An arginine stands at the middle of this site, long, positively charged and flanked by a lysine and a methionine. Much of the binder's surface gathers around it, so anything placed nearby must suit its charge or lie along its side chain. It belongs to a DUF4280 domain-containing protein from Paenibacillus, and the binder is a nanobody. Everything here, structures and outcomes alike, is computed; no assay has tested any of it.

Target sequence: MSGGGNESATIIAGQGASESYVVAGAIISCNWGTKRMRLKTPLSHGVYIQKQAQLNIGDYMLGTNIMPFERCMSQSNPAVVAAGGIAPCTPIIALPWTNGKTETKVGGLPALLNCSKNSCLYCGTISIEDDGQGV
Starting nanobody: QVQLVESGGGLVQPGGSLRLSCAASGSTFRFYYMGWYRQAPGEQRESVASMNYHGGTNYADSVKGRFTISRDNAKNTVALQMNSLKPEDTAVYYCHAEDSGVDPGDNYWGQGTQVTVSS

Computed backbone of the complex, before any changes:
């Protein structure tokens, strides 16, 4: 239930396990963002872990699954450059999450894992910091 | 509640260096978006440098290449190394902290430390 090494909240399934499934309510961040956000799914894929909707690598749509990370600090973002180093986060996320669990399908797509990554066209890396299963 | 205490200000000649430090109290420092601002008399407070909790940085154009922000999460401190100081860098420098958690949070300001660059 708990993570290993007490950095901990993003690692589940035994002592410091390297992989865990991700559910709605998981905490994500962008390395150029100023605020962490929760992953959402308005419509479940019909698969649940302890009553929490399980997610898949297709759960990456802006405004549906991924909310803006408040402000952006990426110099690859023209609005950030124009505003002198920080501007509202307007992520462009064009591809599914990488590093899903190909052996486990949720809604016909690989299950989302805590080690899955995504990216924003403005060179932000989107990581899962908490898989959501402890809420 | 977070309290921020700046130190390291002073008088320095043009071309000199200073290192500002900001000590933060509180239990969740590692999740804070940290920044340094400055305000000269009669002017608006302006952002100088900032760092998100992943270590991503932003600098005002006027200080790029001369100032470096850094943080030490074990000691709950953020620092601003100021090199090649110019008279226009003269201002009160303020430490600022903002919670980057998923819930709404407050932001906090230090009391300020004076930096004066004069021959």
């Amino acid at each position: 239930m708990s993570g290993g090494g007490n950095e901990s909240a993003t690692i589940i399934a035994g002592q410091g396990a390297s992989e865990s499934y991700v559910v709605a309510g998981a905490i994500i961040s962008c390395n150029w963002g100023t605020k962490r956000m929760r992953l959402k799914t308005p419509l479940s894929h019909g698969v649940y872990i302890q009553k929490q909707a399980q997610l898949n690598i297709g759960d990456y749509m802006l405004g549906t699954n991924i909310m803006p990370f408040e402000r952006c600090m990426s110099q690859s973002n023209p609005a950030v450059v124009a505003a002198g180093g920080i501007a509202p986060c307007t992520p462009i996320i064009a591809l599914p999450w990488t590093n899903g669990k190909t052996e486990t399908k949720v809604g016909g797509l690989p299950a989302l894992l805590n080690c899955s990554k995504n990216s924003c066209l403005y060179c932000g890396t989107i990581s899962i910091e908490d898989d959501g299963q402890g809420v | 509640q977070v309290q921020l205490v700046e130190s390291g200000g002073g008088l320095v000649q043009p071309g000199g260096s200073l290192r500002l430090s900001c000590a933060a109290s509180g239990s969740t420092f590692r999740f804070y978006y940290m920044g340094w601002y400055r305000q000269a008399p009669g002017e608006q407070r302006e952002s100088v440098a900032s760092m998100n909790y992943h270590g991503g940085t932003n600098y005002a154009d006027s200080v790029k290449g001369r100032f470096t922000i850094s943080r030490d999460n074990a000691k709950n401190t953020v620092a601003l190394q100021m090199n090649s100081l110019k008279p226009e860098d003269t201002a009160v420098y303020y430490c600022h902290a903002e919670d980057s958690g998923v819930d709404p949070g407050d932001n906090y300001w230090g009391q300020g430390t004076q930096v004066t660059v004069s021959s």

Residues are numbered sequentially along each chain. The arginine is the target's Arg36, in a loop running from Asn31. Strand residues Ile27, Ser29, Cys30, Met37, Arg38 and Glu129 lie alongside, and loop residues Glu70, Arg71, Met73, Gly84, Gly85 and Ile86 complete the site. In the starting model, the binder's Phe31 (CDR1), Tyr53 (CDR2) and Val102 (CDR3) all lie against Arg36. Tyr33 (CDR1) covers Thr34, Met73 and Ile86, while the side chain of Asn52 (CDR2) hydrogen-bonds to the backbone of Asn31 and Gly33. This is the first working design.

Round 1 combines four replacements: Y33A in CDR1, H54L and G56K in CDR2, V102I in CDR3. Entry for the set: relative to the working design, predicted binding deteriorates sharply, and the set is dropped. The model gives no trustworthy placement, so the new contacts are unknown. Alanine probably leaves much of Tyr33's contact with Thr34, Met73 and Ile86 unfilled, though the set cannot show which change matters.

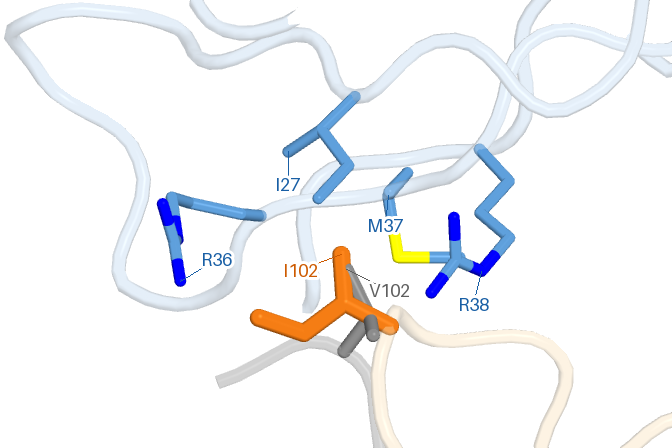
Close-up of V102I, with the old side chain gray, the new one orange and the target's Ile27, Arg36, Met37 and Arg38 blue. Each close-up shows one of several predicted models, with close polar atoms joined by dashes; some don't hold up in repeat predictions, and the text doesn't count them.

Round 2 combines Y33K, G56K, N58E and V102I. Relative to the working design, the set makes the predicted interaction much weaker, and it is not kept. Again no reliable pose emerges. Tyr33 had rested on Met73 and Ile86, and a charged lysine is probably a poor match for those greasy side chains. Asn58, which had touched Gly85, changes at the same time, so the blame stays shared.

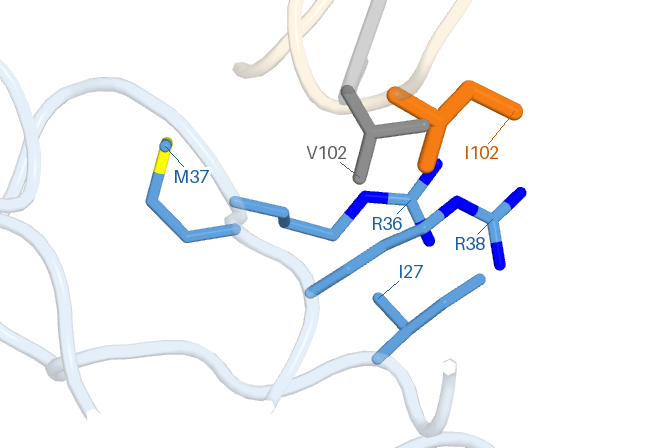
Close-up of V102I in the second set, with the target's Ile27, Arg36, Met37 and Arg38.

Round 3 makes one replacement, H54Y in CDR2. Predicted affinity for the target after H54Y: strongly reduced, so His54 stays. His54 hydrogen-bonds to the target's Ser29 and Glu129 and rests on Ser29 and Asn31. Tyrosine is larger and may crowd this spot, but without a dependable pose that remains a guess.

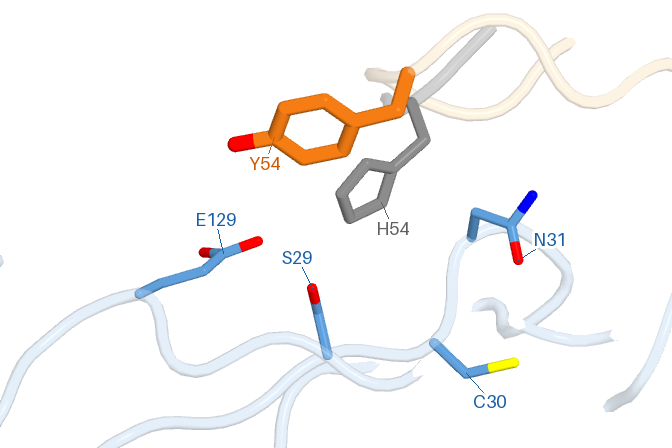
Close-up of H54Y, laid onto the earlier design's pose, near the target's Ser29, Cys30, Asn31 and Glu129.

Round 4 makes V102P in CDR3. Its modelled effect is favorable for binding, and Pro102 enters the working design. Proline touches the same four target residues as valine did: Ile27, Arg36, Met37 and Arg38. Nearby, Gly101's backbone hydrogen bond moves from Lys35 to Arg36, and the binder's Asp103 gains a salt bridge with Arg38. That new pairing of opposite charges may account for the gain.

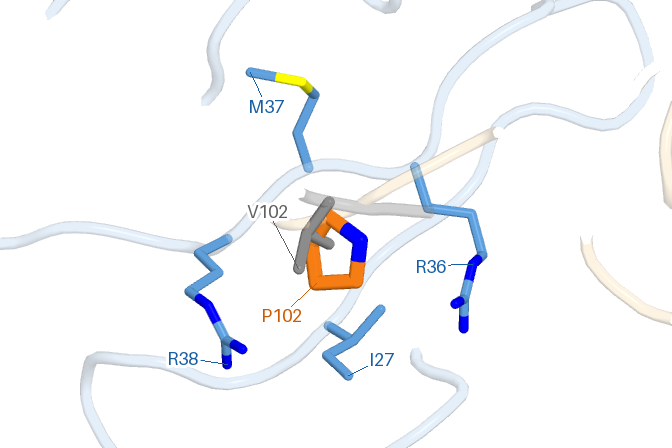
Close-up of V102P beside the target's Ile27, Arg36, Met37 and Arg38.

Round 5 combines G56K, N58Q, S100D and P102V, the last restoring valine. Record for the set. Predicted outcome: gain of affinity, and all four are carried forward. Lys56 now lies against Trp32 and Met73, which glycine hardly reached. Gln58 keeps contact with Gly85 and adds a hydrogen bond to the backbone of Gly84. Asp100 keeps the backbone pairing with Arg36 and adds a salt bridge to it, a natural match of charges. Val102 keeps Ile27 and Arg36 but loses Met37 and Arg38. The gain belongs to the set, not to any one member.

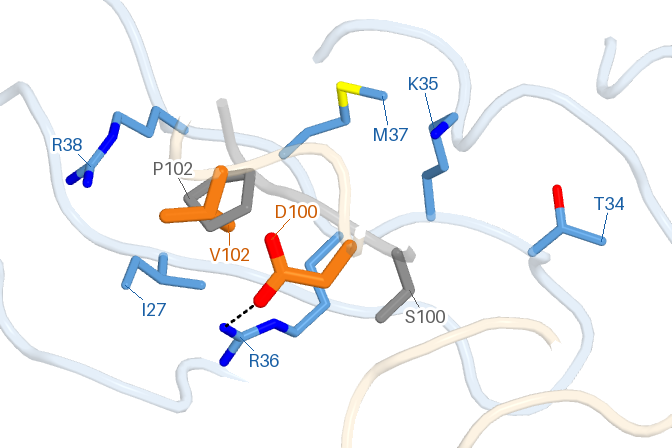
Close-up of P102V and S100D, with the target's Ile27, Thr34, Lys35, Arg36, Met37 and Arg38.

Round 6 combines Y33E, N52W, Y53Q and G101Q. Per the model, binding after this set, relative to the working design, moves steeply downward, and the set is discarded. The pose is unreliable. Among the losses at risk are Asn52's hydrogen bonds to the backbone of Asn31 and Gly33, which tryptophan's mostly nonpolar side chain is poorly suited to replace. The other three changes could matter as much.

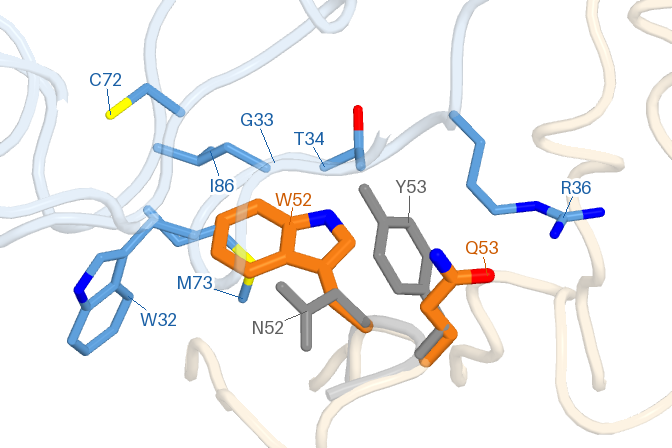
Close-up of Y53Q and N52W, laid onto the earlier design's pose, near the target's Trp32, Gly33, Thr34, Arg36, Cys72, Met73 and Ile86.

Round 7 combines F31H, Y33F, K56D and G101R. Entry for the set: relative to the working design, predicted binding deteriorates greatly, and nothing is kept. Gly101 sits close to Lys35 and Arg36, so an arginine there probably meets like charge. With no firm pose, the separate effects of the histidine, phenylalanine and aspartate cannot be read.

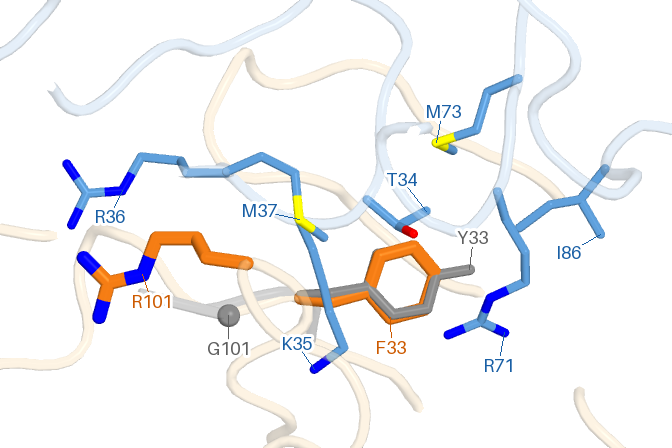
Close-up of Y33F and G101R, laid onto the earlier design's pose, near the target's Thr34, Lys35, Arg36, Met37, Arg71, Met73 and Ile86.

Round 8 combines N52I, K56L and E98N. Relative to the working design, the set makes the predicted interaction far weaker, and it is rejected. Here the contacts can be followed. Ile52 still touches Met73 but loses both backbone hydrogen bonds, as expected of a side chain that cannot form them. Leu56 keeps Trp32 and loses Met73. Asn98 gives up Glu98's salt bridge with Arg71 for a hydrogen bond to Glu70 and contact with Lys35. The whole binder shifts, and Phe31 leaves Arg36.

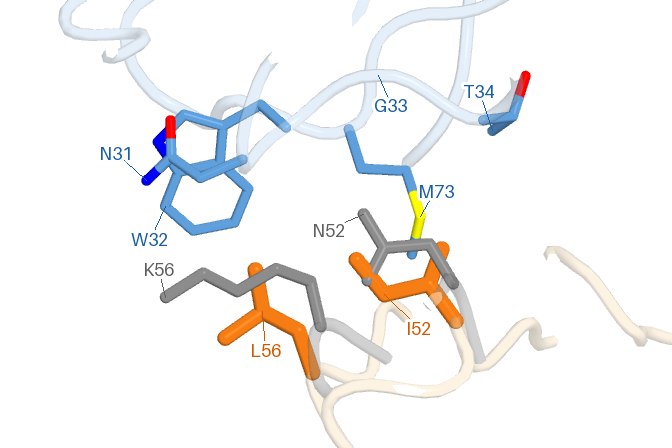
Close-up of N52I and K56L, with the target's Asn31, Trp32, Gly33, Thr34 and Met73.

Round 9 combines N52I, Y53V, D100S and D103T. Predicted affinity for the target after the set: heavily reduced, so the working design stands. No new contacts can be trusted. Two acids are removed, Asp100 beside Arg36 and Asp103 beside Arg38, and the loss of both salt bridges probably hurts, although the CDR2 changes are mixed in.

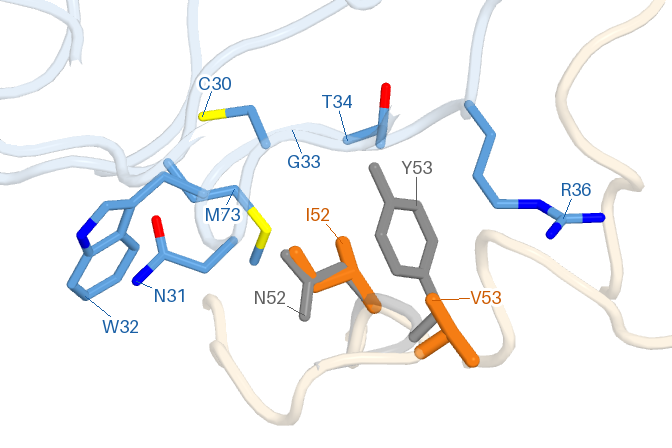
Close-up of Y53V and N52I, laid onto the earlier design's pose, near the target's Cys30, Asn31, Trp32, Gly33, Thr34, Arg36 and Met73.

Round 10 makes F31M alone in CDR1. Its modelled effect is unfavorable for binding, and Phe31 stays. Phenylalanine lies against Arg36; methionine holds no lasting contact with the target. Tyr32 moves onto Arg36 instead, the binder's Arg30 comes near that same positive charge, and Lys56 loses Met73. A flat aromatic ring probably suits the arginine better than methionine's flexible chain.

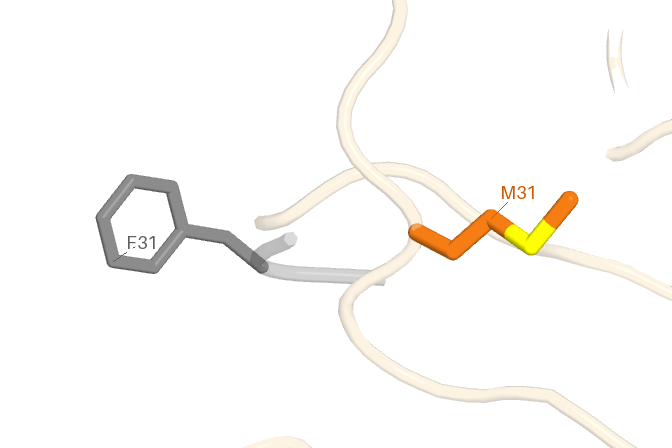
Close-up of F31M, with the old binder laid onto the new pose and no target residue close enough to be drawn.

Round 11 combines Y53F, H54S and Q58V, all in CDR2. Record for the set. Predicted outcome: gain of affinity, and all three join the working design. Phe53 rests on Ser29 and Cys30, giving up tyrosine's contacts with Lys35 and Arg36 and its hydrogen bonds to the backbone of Cys30 and Lys35. Ser54 stays on Asn31 and hydrogen-bonds to its backbone, in place of histidine's bond to Ser29. Val58 trades glutamine's hydrogen bond for contact with Met73, keeping Gly85. Asp103 loses its salt bridge with Arg38. The better greasy match at Met73 may help, but the contacts do not settle which change matters.

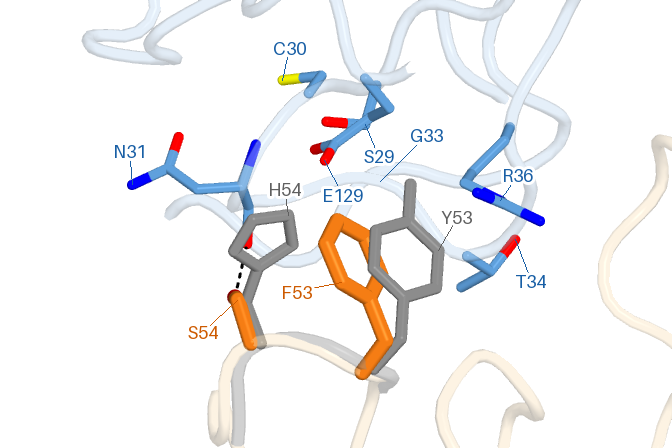
Close-up of Y53F and H54S, with the target's Ser29, Cys30, Asn31, Gly33, Thr34, Arg36 and Glu129.

Round 12 makes V102I alone. Per the model, binding after V102I, relative to the working design, moves neither up nor down to any meaningful degree, and Val102 is retained. Isoleucine keeps Ile27 and Arg36 and also reaches Met37 and Arg38. Both side chains are greasy and similar in shape, which probably explains the near tie; the extra contacts bring no clear benefit.

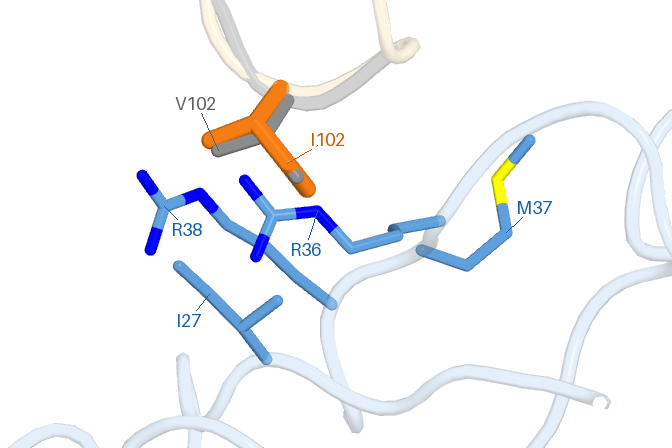
Close-up of V102I made alone, with the target's Ile27, Arg36, Met37 and Arg38.

Round 13 combines F31W, F53Q, D100Q and G101A. Entry for the set: relative to the working design, predicted binding deteriorates severely, and the set is dropped. Trp31 still covers Arg36 and adds Glu129. Gln100, however, has no charge with which to keep the salt bridge to Arg36, and it loses the backbone pairing too, touching Lys35 instead. Asp99 also loses its salt bridge with Lys35. The lost charge pairing is a likely contributor, not a proven cause.

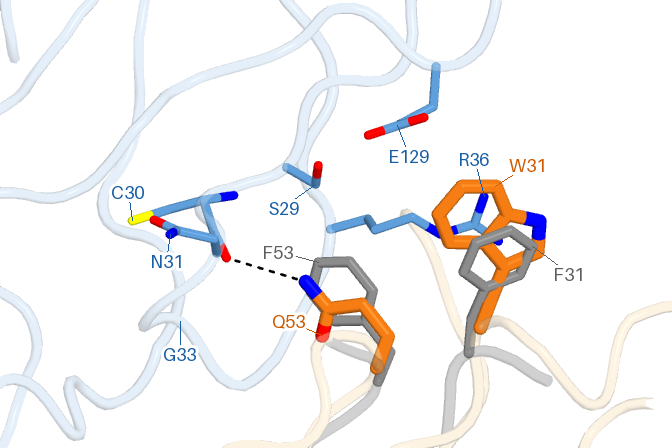
Close-up of F53Q and F31W, with the target's Ser29, Cys30, Asn31, Gly33, Arg36 and Glu129.

Round 14 makes Y33R alone. Relative to the working design, Y33R makes the predicted interaction much weaker, and Tyr33 stays. Tyrosine covers Thr34, Met73 and Ile86. Arginine brings a positive charge to a largely greasy patch with Arg71 nearby, a likely mismatch, though the pose is too uncertain to show it.

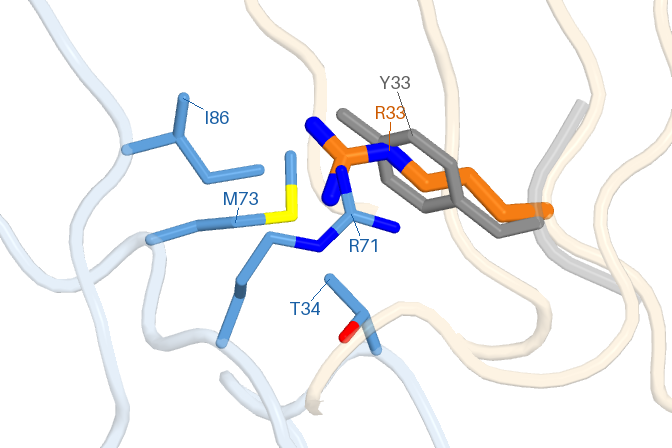
Close-up of Y33R, laid onto the earlier design's pose, near the target's Thr34, Arg71, Met73 and Ile86.

Round 15 makes D100E alone. Predicted affinity for the target after D100E: reduced, so Asp100 stays. Glutamate keeps the charge and the salt bridge with Arg36, but the backbone pairing with Arg36 is gone. Asp99 loses Lys35, and Val102 comes away from Arg36. The longer acid probably disturbs how this loop sits.

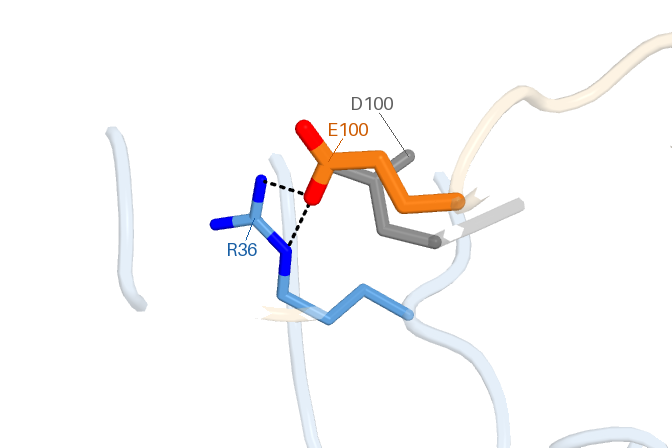
Close-up of D100E beside the target's Arg36.

Round 16 makes N52E alone. Its modelled effect is strongly unfavorable for binding, and Asn52 stays. Asparagine hydrogen-bonds to the backbone of Asn31 and Gly33 and touches Met73. Glutamate is longer and negatively charged, so it probably cannot take over that role, though no dependable pose confirms this.

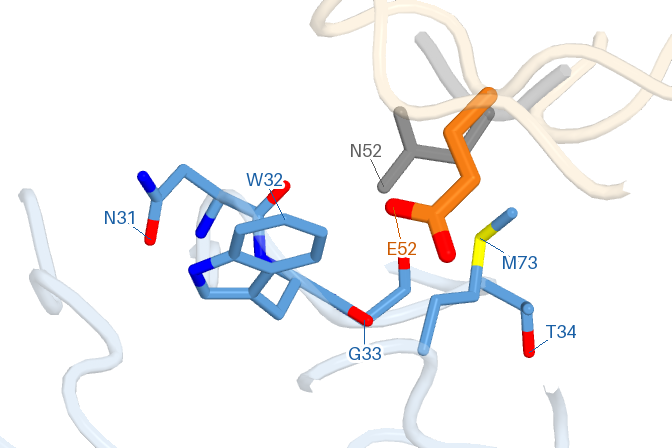
Close-up of N52E, laid onto the earlier design's pose, near the target's Asn31, Trp32, Gly33, Thr34 and Met73.

Round 17 combines Y33K, F53Y and S54R. Record for the set. Predicted outcome: large loss of affinity, and none is kept. Lysine again puts a charge against Met73 and Ile86, a probable mismatch. Phe53's contact with Ser29 and Cys30 and Ser54's hold on Asn31 are also altered, and the pose is too unsure to divide the blame.

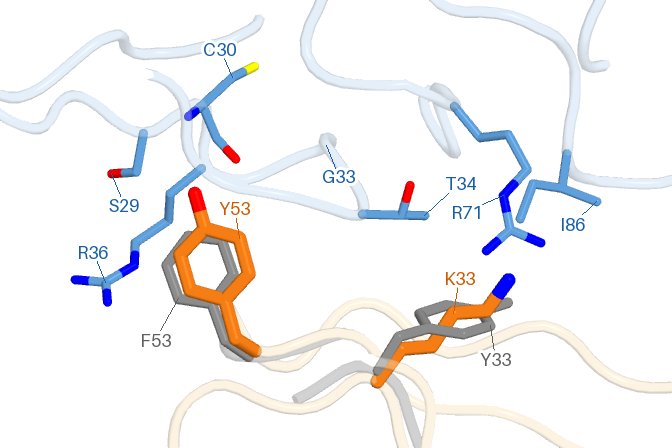
Close-up of F53Y and Y33K, laid onto the earlier design's pose, near the target's Ser29, Cys30, Gly33, Thr34, Arg36, Arg71 and Ile86.

The overall best is the working design set in round 11, predicted to bind far better than the starting nanobody. It differs from the start by Y53F, H54S, G56K, N58V and S100D.

Final design: QVQLVESGGGLVQPGGSLRLSCAASGSTFRFYYMGWYRQAPGEQRESVASMNFSGKTVYADSVKGRFTISRDNAKNTVALQMNSLKPEDTAVYYCHAEDDGVDPGDNYWGQGTQVTVSS

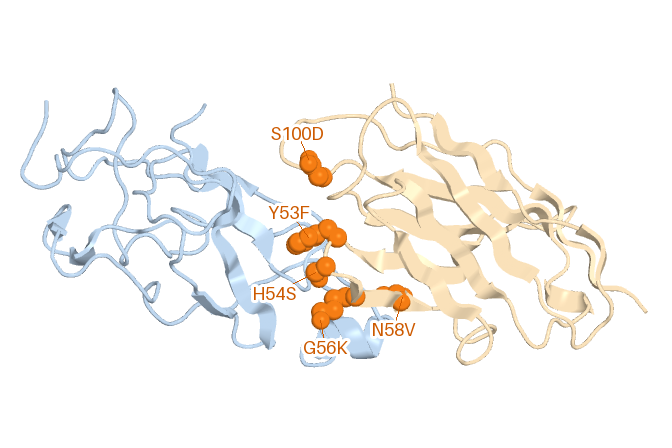
The whole final complex, target pale blue and binder pale orange, with the side chains that differ from the start as orange spheres.

For this target, the predictions favor a binder that meets Arg36 with both an aromatic ring and an acid. Phe31 supplies the ring, and methionine alone there is worse. Asp100 supplies the acid, and even glutamate falls short. Position 33 favors tyrosine over Thr34, Met73 and Ile86; arginine fails there alone, and alanine, lysine, glutamate and phenylalanine appear only in failing sets, so the need for tyrosine's hydroxyl is unsettled. Position 52 favors asparagine, for its hydrogen bonds to the loop backbone; glutamate fails alone, isoleucine and tryptophan only in company.

Elsewhere the advice is softer. Phe53, Ser54 and Val58 arrive together, as do Lys56 and Asp100, so their separate worth is unknown, but tyrosine at 54 is clearly disfavored in the starting design. Position 102 accepts valine or isoleucine about equally, and proline also served in an earlier background. Glu98 and Asp99 pair with Arg71 and Lys35 and seem worth keeping, though neither is tested alone. Best avoided are charge at position 33, an acid at 52 and, more tentatively, added positive charge at 101 beside Lys35 and Arg36.